A leucine on a helix near the end of the chain is the landmark of this site on bacterial acylneuraminate cytidylyltransferase: aromatic side chains of the starting binder, a nanobody (VHH), gather around it. All structures and binding outcomes here are computed, and none has been tested by experiment.

Target sequence: MRVVAIIQARMGSTRLPGKVLMPLSGVPVLEHVVQRVRACATVNEVVVATSNDVTDDVLADWCNRHEVEVFRGSLTDVLDRYYHCAERYSADAIVRITADCPAVDPLVIDGVVSAFLADSFDLFYLGGEFPDGLDCAVFSKEALSRAWREATLPSEREHVGPYITNHPEIFKIGQLIKFHGLSHHRWTLDEPRDLSFLQVIFSRLNASGTHIFHSEEVLQLLQREPEILNINGGIVRNEGLLKSVAADGEMG

Starting nanobody: QVQLVESGGGLVQAGDSLRLSCAASGLTSSSYDMGWFRQAPGREREFVASINWDGNSDYGTDSVKGRFAISRDNAKNTMYLQMNSLKPEDTAVYYCAAWDSGNPSVAKFYWGQGTQVTVSS

Predicted starting complex, target first:
């Protein structure tokens, strides 16, 4: 089974323009994400999926200079971009990663992928009360293809997986529960305060730039120095999802 | 089955207050986030406010922030929206929503039937 990790990335961001190429301890955020996903034992190929819009030319150029596979597709129809990228790279299973997660944990991704591969799942994901920024979902090519053909809601097209979870009678779905009580943690990059938080984490755990720390190390640091959480505390999770769901039209 | 039942809507005058409630049942996880959306006649549905399990909240626009306050009582599986200094433009059907997990790739939303709020000038 060919497992392709697709890292969606765009320069556009309302709250932090150009965030995916901002330096974090001297290394672009996107480079951190690529290196960490490449450290997965279960992933055969890593591809950055960006848009055809001219504002993302700089991302495609960065990928080419750094020998990172890049695919360009729809700006707004993220499900379409994922489907066509999966076709181009002959994926049997697709791992969805967003480029705003520089602290993504390859051990967590491997756990989700391994659980997906243990049976005939259509979707397997990291669930429960995990830190924002550890997001991971794995799709069968068949389920991704069906979602691409049939999804009509803005939230389904933007977030890839909701068509599948909206139709549990059709799809075999599982989840990995690894974290408890950590939903208020923000390890993602959407706001300037998030960058400040991540700068502290990376300076403490990856000062040399050669160590891939894991989520357990971050949690141990935050247990010793809980005030670090205050740097980006109180920011509500998943703002983009709530906006797209509002746009889905009539309820139920 | 997850059920969300809104209450507390009504007809009020500009400047009045209302408190909306949303009672949830059938939730199997304590990790559900909850929120309010509204739809005014002839307009698209919009996000009003959300609250996560830990009590952290967000608001859709600056015009509702400072006038509206979202809260929840996890022991009762009930969410509230305190609406102060109501204006005619707040007139809408208000919908309660709940969704599991912070993983946007897999978000599943549960919706209430809505409660009408009408603010006369």
């Amino acid at each position: 089974m060919r497992v392709v990790a697709i890292i969606q990335a765009r320069m556009g961001s309302t709250r932090l323009p150009g965030k995916v190429l901002m330096p974090l301890s001297g290394v672009p955020v996107l480079e951190h994400v690529v290196q960490r996903v490449r450290a997965c034992a279960t992933v055969n190929e890593v591809v950055v999926a960006t848009s055809n819009d001219v504002t993302d030319d700089v991302l495609a150029d960065w990928c080419n200079r750094h020998e990172v596979e890049v695919f360009r597709g729809s700006l707004t129809d993220v499900l379409d971009r994922y489907y066509h990228c999966a076709e181009r790279y002959s994926a049997d299973a697709i791992v969805r990663i967003t480029a705003d997660c520089p602290a993504v944990d390859p051990l967590v991704i491997d756990g989700v992928v391994s659980a997906f591969l243990a049976d005939s799942f259509d979707l397997f994901y990291l669930g429960g009360e995990f830190p924002d920024g550890l997001d991971c979902a794995v799709f069968s090519k068949e389920a991704l293809s069906r979602a691409w053909r049939e999804a009509t809601l803005p939230s389904e097209r933007e977030h890839v997986g909701p068509y599948i979870t909206n139709h549990p009678e059709i799809f075999k779905i599982g989840q990995l529960i690894k974290f408890h009580g950590l939903s208020h943690h923000r390890w993602t990059l959407d706001e300037p305060r998030d960058l400040s938080f991540l700068q502290v984490i990376f300076s403490r755990l990856n000062a040399s730039g050669t160590h891939i720390f894991h989520s357990e190390e971050v949690l141990q640091l935050l247990q010793r120095e809980p005030e670090i959480l205050n740097i980006n505390g109180g920011i509500v999770r998943n703002e983009g999802l709530l906006k797209s769901v509002a746009a889905d039209g009539e309820m139920g | 089955q997850v059920q969300l039942v809104e209450s507390g809507g009504g007809l009020v005058q500009a400047g009045d207050s209302l408190r909306l409630s949303c009672a949830a049942s059938g939730l199997t996880s304590s990790s559900y986030d909850m929120g309010w959306f509204r739809q005014a006649p002839g307009r698209e549905r919009e996000f009003v406010a959300s609250i996560n399990w830990d009590g952290n909240s967000d608001y859709g626009t600056d015009s509702v922030k400072g006038r509206f306050a979202i809260s929840r009582d996890n022991a009762k599986n009930t969410m509230y929206l305190q609406m102060n200094s109501l204006k005619p433009e707040d007139t809408a059907v208000y919908y309660c929503a709940a969704w599991d997990s912070g993983n946007p790739s897999v978000a599943k939303f549960y919706w209430g039937q809505g409660t009408q709020v009408t603010v006369s000038s």

Numbering runs sequentially along each chain, without an antibody scheme. The landmark is target Leu242, which meets binder Phe47, Trp99 and Phe109. The binder's third complementarity-determining loop, CDR3, also reaches a patch around target Tyr125 and Thr165. Each round mutates the running best, and its mutations carry forward only if the prediction improves.

## Round 1: positions 105 and 108

The CDR3 mutations p.Ser105Val and p.Lys108Arg together reduce predicted binding. Ser105 hydrogen-bonds to target Arg96 and, backbone to backbone, to target Gly161, whereas valine only rests against Arg96. Either residue at 108 merely grazes the target. The lost hydrogen bonds are a plausible cause, although the pair is not separated.

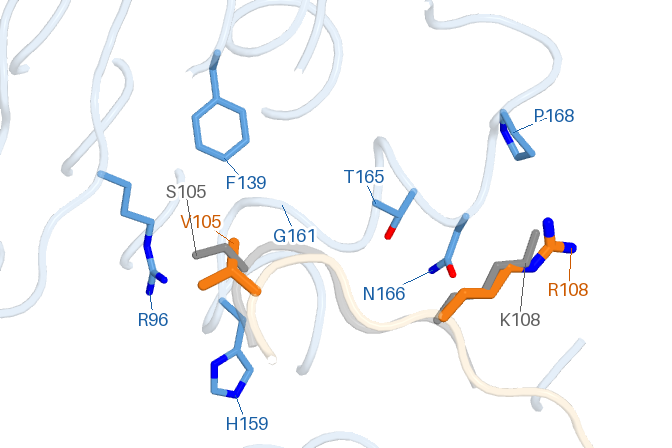
Mutations p.Ser105Val and p.Lys108Arg, with old side chains gray, new ones orange and target residues, including Arg96, Gly161 and Thr165, blue. Dashes in these pictures mark polar contacts in a single prediction; some don't hold up in repeat predictions, and the text doesn't count them.

## Round 2: position 109

With p.Phe109Leu in CDR3, predicted affinity falls. The phenylalanine ring lies across Leu241, Leu242 and Val245, a hydrophobic face of the target helix. The leucine variant cannot be placed reliably, which suggests that hydrophobicity without the broad ring is insufficient.

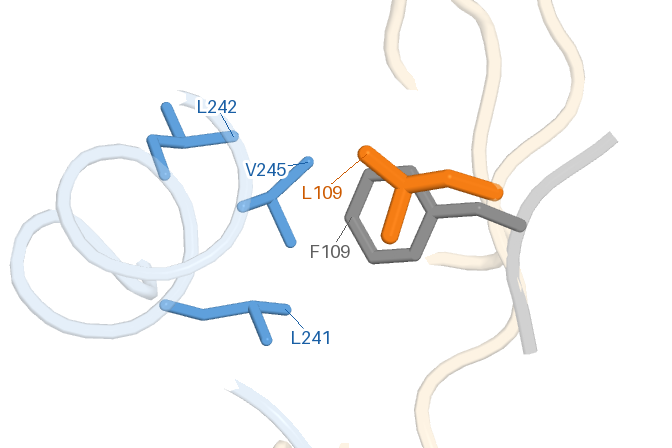
Mutation p.Phe109Leu beside target Leu241, Leu242 and Val245.

## Round 3: positions 102 and 106

Combining p.Gly102Ala and p.Val106Lys in CDR3 makes the design far less likely to bind, by the model. The Gly102 backbone hydrogen-bonds to target Asn238, and Val106 nestles against target Leu123, Tyr125 and Thr165. No dependable structure emerges for the variant. Putting a charge on that largely nonpolar patch may be costly, but alanine could also contribute.

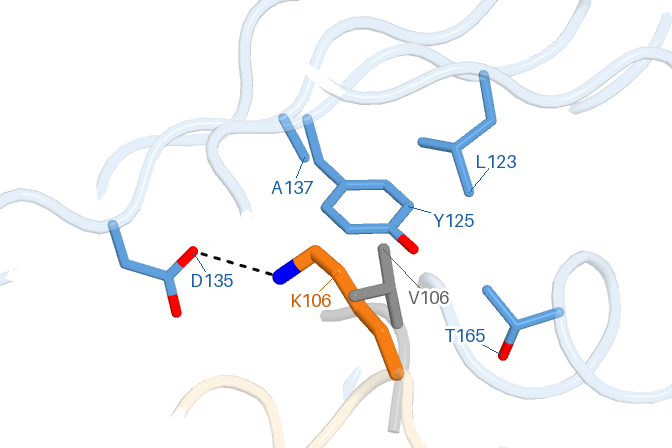
Mutation p.Val106Lys near target Leu123, Tyr125 and Thr165.

## Round 4: positions 50 and 102

Pairing p.Ser50His in CDR2 with p.Gly102Gln in CDR3 improves predicted binding, and this becomes the running best. Ser50 hardly reaches target Val236 and Leu242, while the larger histidine packs against both. Gln102 gives up glycine's backbone bond to target Asn238 but leans on target Ser183. Either longer side chain may help by filling unused space.

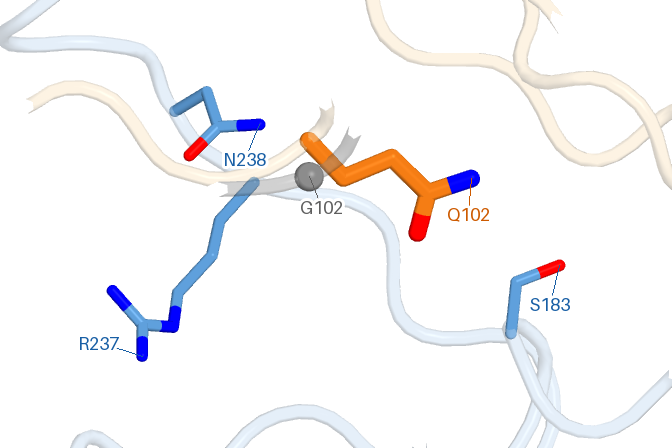
Mutation p.Gly102Gln with target Ser183, Arg237 and Asn238.

## Round 5: position 105

After p.Ser105Lys, predicted affinity falls steeply. In the running best, this serine sits against target Arg96 and shares a backbone hydrogen bond with target Gly161. Lysine leaves the binder's placement uncertain. A long, positive side chain next to an arginine could suffer both crowding and repulsion.

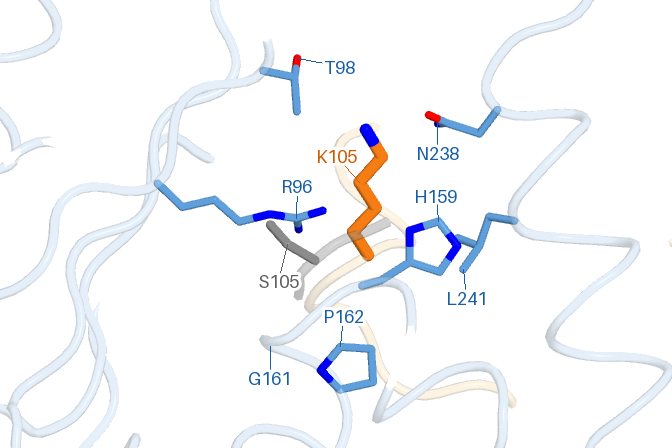
Mutation p.Ser105Lys near target Arg96, His159 and Gly161.

## Round 6: positions 108 and 109

When p.Lys108Thr accompanies p.Phe109Leu, predicted binding is greatly reduced. Lys108 only brushes target Thr165 and Asn166, while Phe109 covers the hydrophobic face of the helix. The variant has no trustworthy pose. Since leucine alone is unfavorable in round 2, losing the ring probably matters again, and threonine's share is unknown.

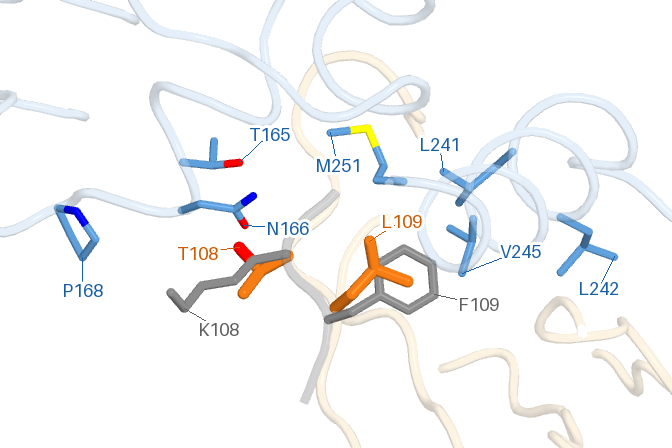
Mutations p.Lys108Thr and p.Phe109Leu with target Thr165, Asn166, Leu241, Leu242 and Val245.

## Round 7: positions 50 and 54

The CDR2 mutations p.His50Ser and p.Asp54Gly leave the nanobody less likely to bind, by the model. Returning to serine removes most of the packing on target Val236 and Leu242, and glycine loses aspartate's faint contact with target His184. This fits a useful role for His50, although added loop flexibility from glycine might also count.

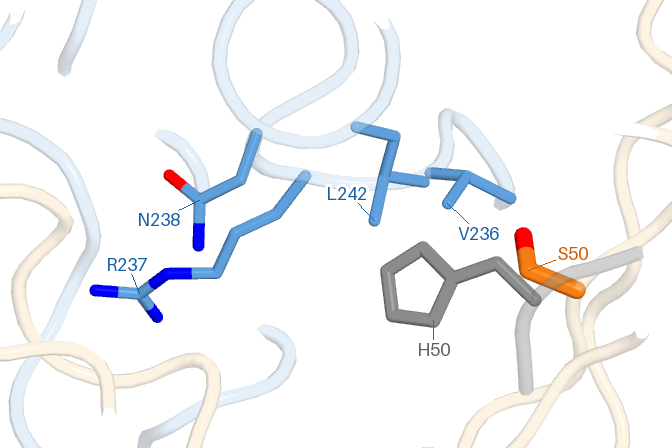
Mutation p.His50Ser beside target Val236 and Leu242.

## Round 8: positions 57 and 102

With p.Ser57Asn in CDR2 and p.Gln102Lys in CDR3, predicted affinity rises, and both join the running best. Residue 57 skims target Val236 before and after. Lys102 keeps the packing on target Ser183, adds a hydrogen bond to that residue's backbone, and restores the binder's backbone bond to target Asn238. Nearby, binder Ser105 switches its backbone partner from target Gly161 to His159. The contacts point to lysine, whose long arm ends in a good hydrogen-bond donor, but its effect is not isolated.

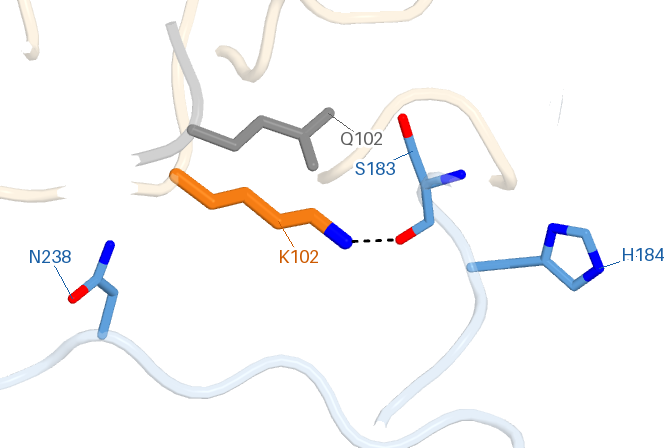
Mutation p.Gln102Lys with target Ser183, His184 and Asn238.

## Round 9: positions 58 and 103

Introducing p.Asp58Ser in CDR2 and p.Asn103Phe in CDR3 sharply reduces predicted binding. Asp58 by now forms a salt bridge with target Arg237, which serine cannot replace. Asn103 rests on target Asp135, and phenylalanine extends that contact to target Tyr125, Phe130 and Ala137. Meanwhile, hydrogen bonds from binder Ser30 to target Glu129 and from binder Lys102 to target Ser183 disappear. The added packing apparently fails to repay the lost polar interactions.

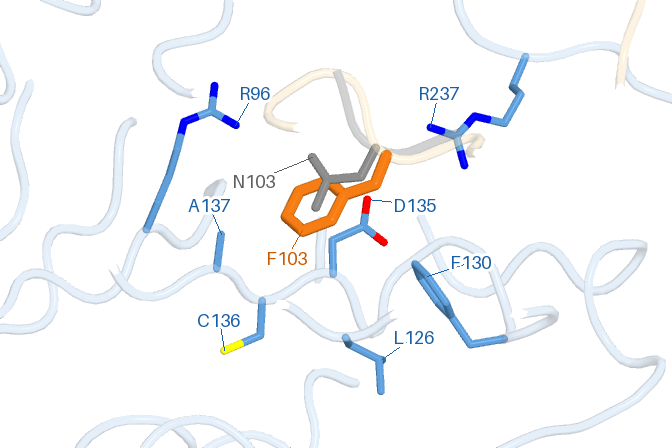
Mutation p.Asn103Phe near target Phe130, Asp135 and Ala137.

## Round 10: position 109

The single mutation p.Phe109Val brings a large fall in predicted affinity. Phenylalanine spans target Leu241, Leu242 and Val245, but with valine the model finds no convincing arrangement. This short, branched side chain presumably cannot cover the same stretch of helix.

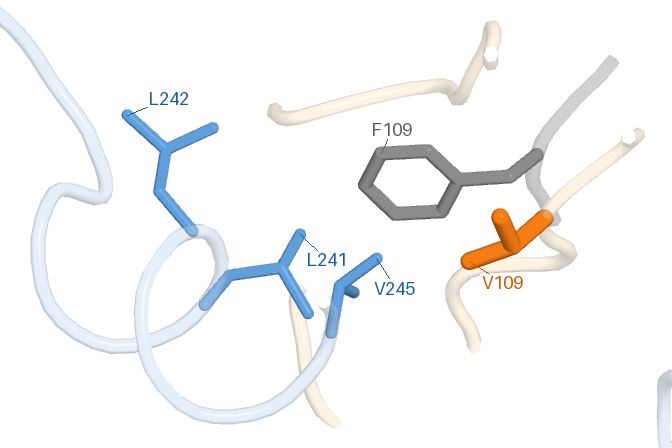
Mutation p.Phe109Val beside target Leu241, Leu242 and Val245.

## Round 11: positions 58 and 104

A design carrying p.Asp58Leu and p.Pro104Leu is much less likely to bind, by the model. The first removes the charge that pairs with target Arg237. The second replaces a rigid CDR3 residue seated against target His159 and Leu241. The new contacts are too uncertain to read, so lost charge pairing and altered loop shape both remain possible explanations.

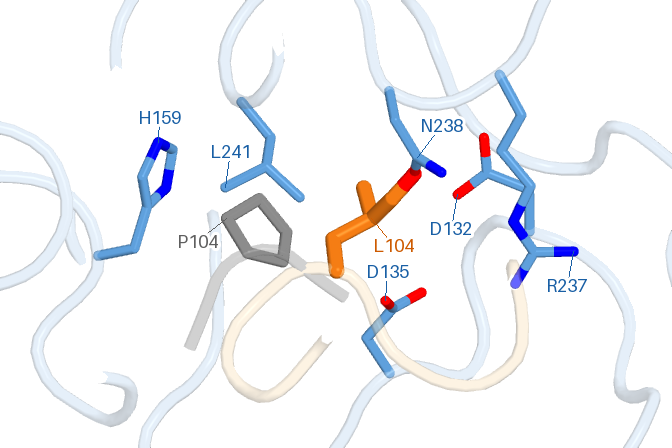
Mutation p.Pro104Leu near target His159, Asn238 and Leu241.

## Round 12: position 57

Following p.Asn57Thr, predicted binding is essentially unchanged, and the running best keeps asparagine. Both small polar residues only glance off target Val236, which may explain the tolerance. Binder Lys102 loses its packing on target Ser183 at no evident cost.

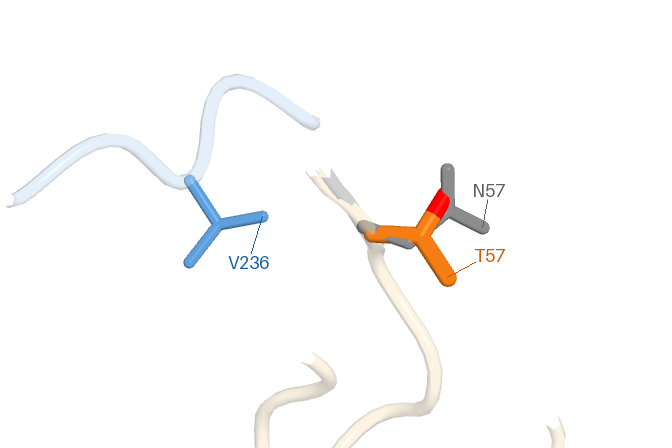
Mutation p.Asn57Thr next to target Val236.

## Round 13: position 30

In CDR1, p.Ser30Ala leaves predicted affinity about level and is not carried forward. Alanine lacks the hydroxyl that bonds to target Glu129, but binder Ser31 takes over that partner, perhaps compensating. Packing of binder Lys102 on target Ser183 and of binder Pro104 on target Leu241 also lapses.

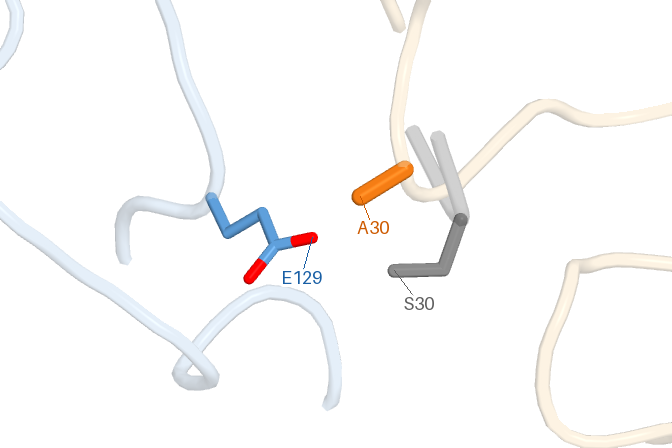
Mutation p.Ser30Ala near target Glu129, with the old binder laid onto the new pose.

## Round 14: position 105

With p.Ser105Ile, predicted binding is greatly improved, giving a new running best. Serine hydrogen-bonds to target Arg96 and the backbone of target His159. Isoleucine instead packs against target Tyr125 and Thr165, and its backbone bonds to that threonine. The pose shifts, and binder Ser30 loses its bond to target Glu129.

The likely gain is a snug nonpolar fit against the tyrosine ring. Valine, though similar, stays by Arg96 in round 1. It is shorter and comes with another mutation in an earlier design, so both reach and context may matter.

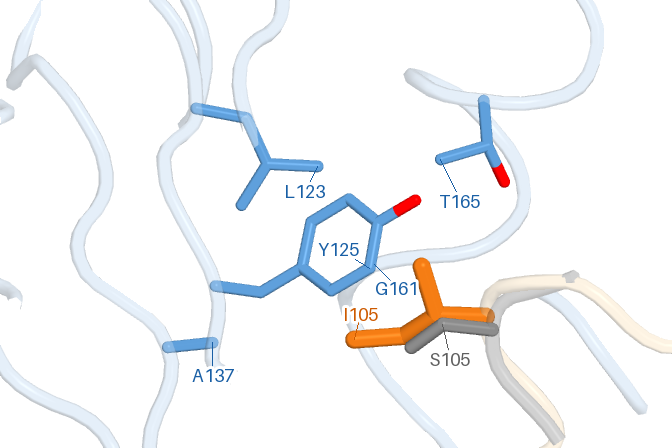
Mutation p.Ser105Ile with target Tyr125, Gly161 and Thr165, the old binder superimposed on the new pose.

## Round 15: positions 101 and 109

Together, p.Ser101Ala and p.Phe109Tyr in CDR3 make binding far less likely, by the model. Ser101 has only marginal contact with target Leu241, whereas Phe109 lies on the helix face. The variant yields no reliable complex. Tyrosine's hydroxyl may be hard to accommodate among leucines and valine, though the loss of serine could also disturb the loop.

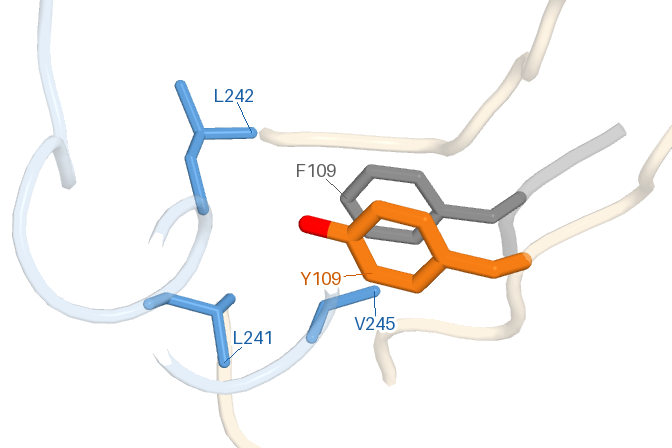
Mutation p.Phe109Tyr beside target Leu241, Leu242 and Val245.

## Round 16: position 105

On introducing p.Ile105Trp, predicted affinity falls markedly. Tryptophan leaves isoleucine's place on target Tyr125 and Thr165 and lies against target Arg96, Asp135, Cys136 and Ala137. Binder Val106 gains contact with target Thr165, and binder Lys102 meets target Phe130 but loses its backbone bond to Asn238. The indole seems too bulky for the spot that isoleucine fills.

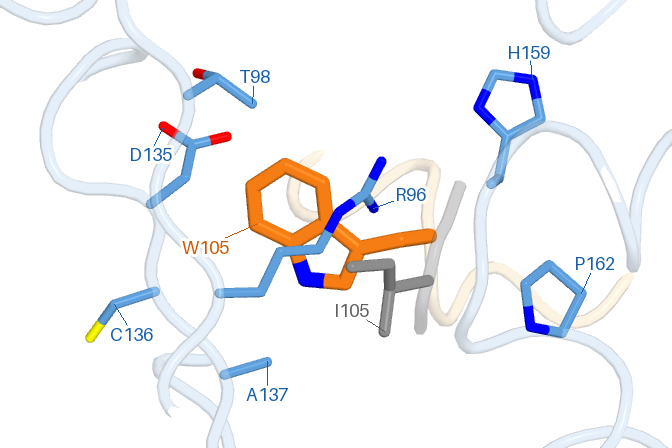
Mutation p.Ile105Trp with target Arg96, Asp135, Cys136 and Ala137, the old binder overlaid on the new pose.

## Round 17: positions 56 and 58

The CDR2 pair p.Asn56Ser and p.Asp58Gln strongly reduces predicted binding. Serine retains little of asparagine's packing on target Gly234 and Val236. Asp58 now has salt bridges to target Arg15 and Arg237, while neutral glutamine instead touches target Val236 and hydrogen-bonds to Glu239. Contacts in CDR3 also rearrange, with gains and losses. The missing charge is a likely cause, but both mutations may contribute.

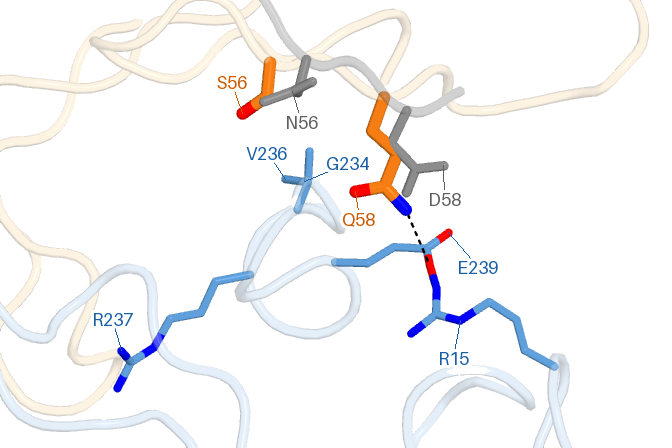
Mutations p.Asn56Ser and p.Asp58Gln with target Arg15, Gly234, Val236, Arg237 and Glu239.

## What the target wants

The overall best is the design from round 14, which is far more likely to bind than the start, by the model. Its net changes are p.Ser50His, p.Ser57Asn, p.Gly102Lys and p.Ser105Ile.

Final nanobody: QVQLVESGGGLVQAGDSLRLSCAASGLTSSSYDMGWFRQAPGREREFVAHINWDGNNDYGTDSVKGRFAISRDNAKNTMYLQMNSLKPEDTAVYYCAAWDSKNPIVAKFYWGQGTQVTVSS

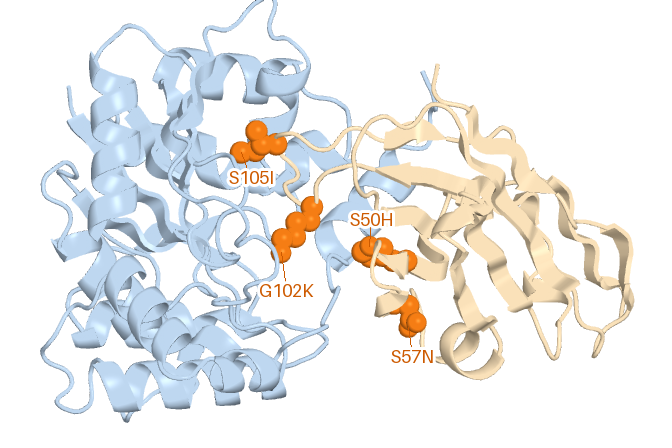
The whole final complex, with the target pale blue, the binder pale orange and side chains that differ from the start as orange spheres.

The predictions favor well-fitted hydrophobic side chains on the target helix and the Tyr125 patch. On the helix, binder Phe109 covers target Leu241, Leu242 and Val245, supported by binder Trp99 and framework Phe37, Phe47 and Trp111. On the patch, binder Ile105 provides the clearest single gain, with Val106 alongside.

Around these contacts, the favored binder has a negative Asp58 facing target Arg15 and Arg237, His50 against target Val236 and Leu242, Lys102 donating a hydrogen bond to the backbone of target Ser183, and a compact Pro104. These preferences come from paired mutations and are less certain. Binder positions 30 and 57 tolerate the small changes tried.

The predictions argue against smaller aliphatic residues at binder position 109 and against lysine or tryptophan at 105. More tentatively, they disfavor tyrosine at 109, lysine at 106 and any neutral replacement tried at 58.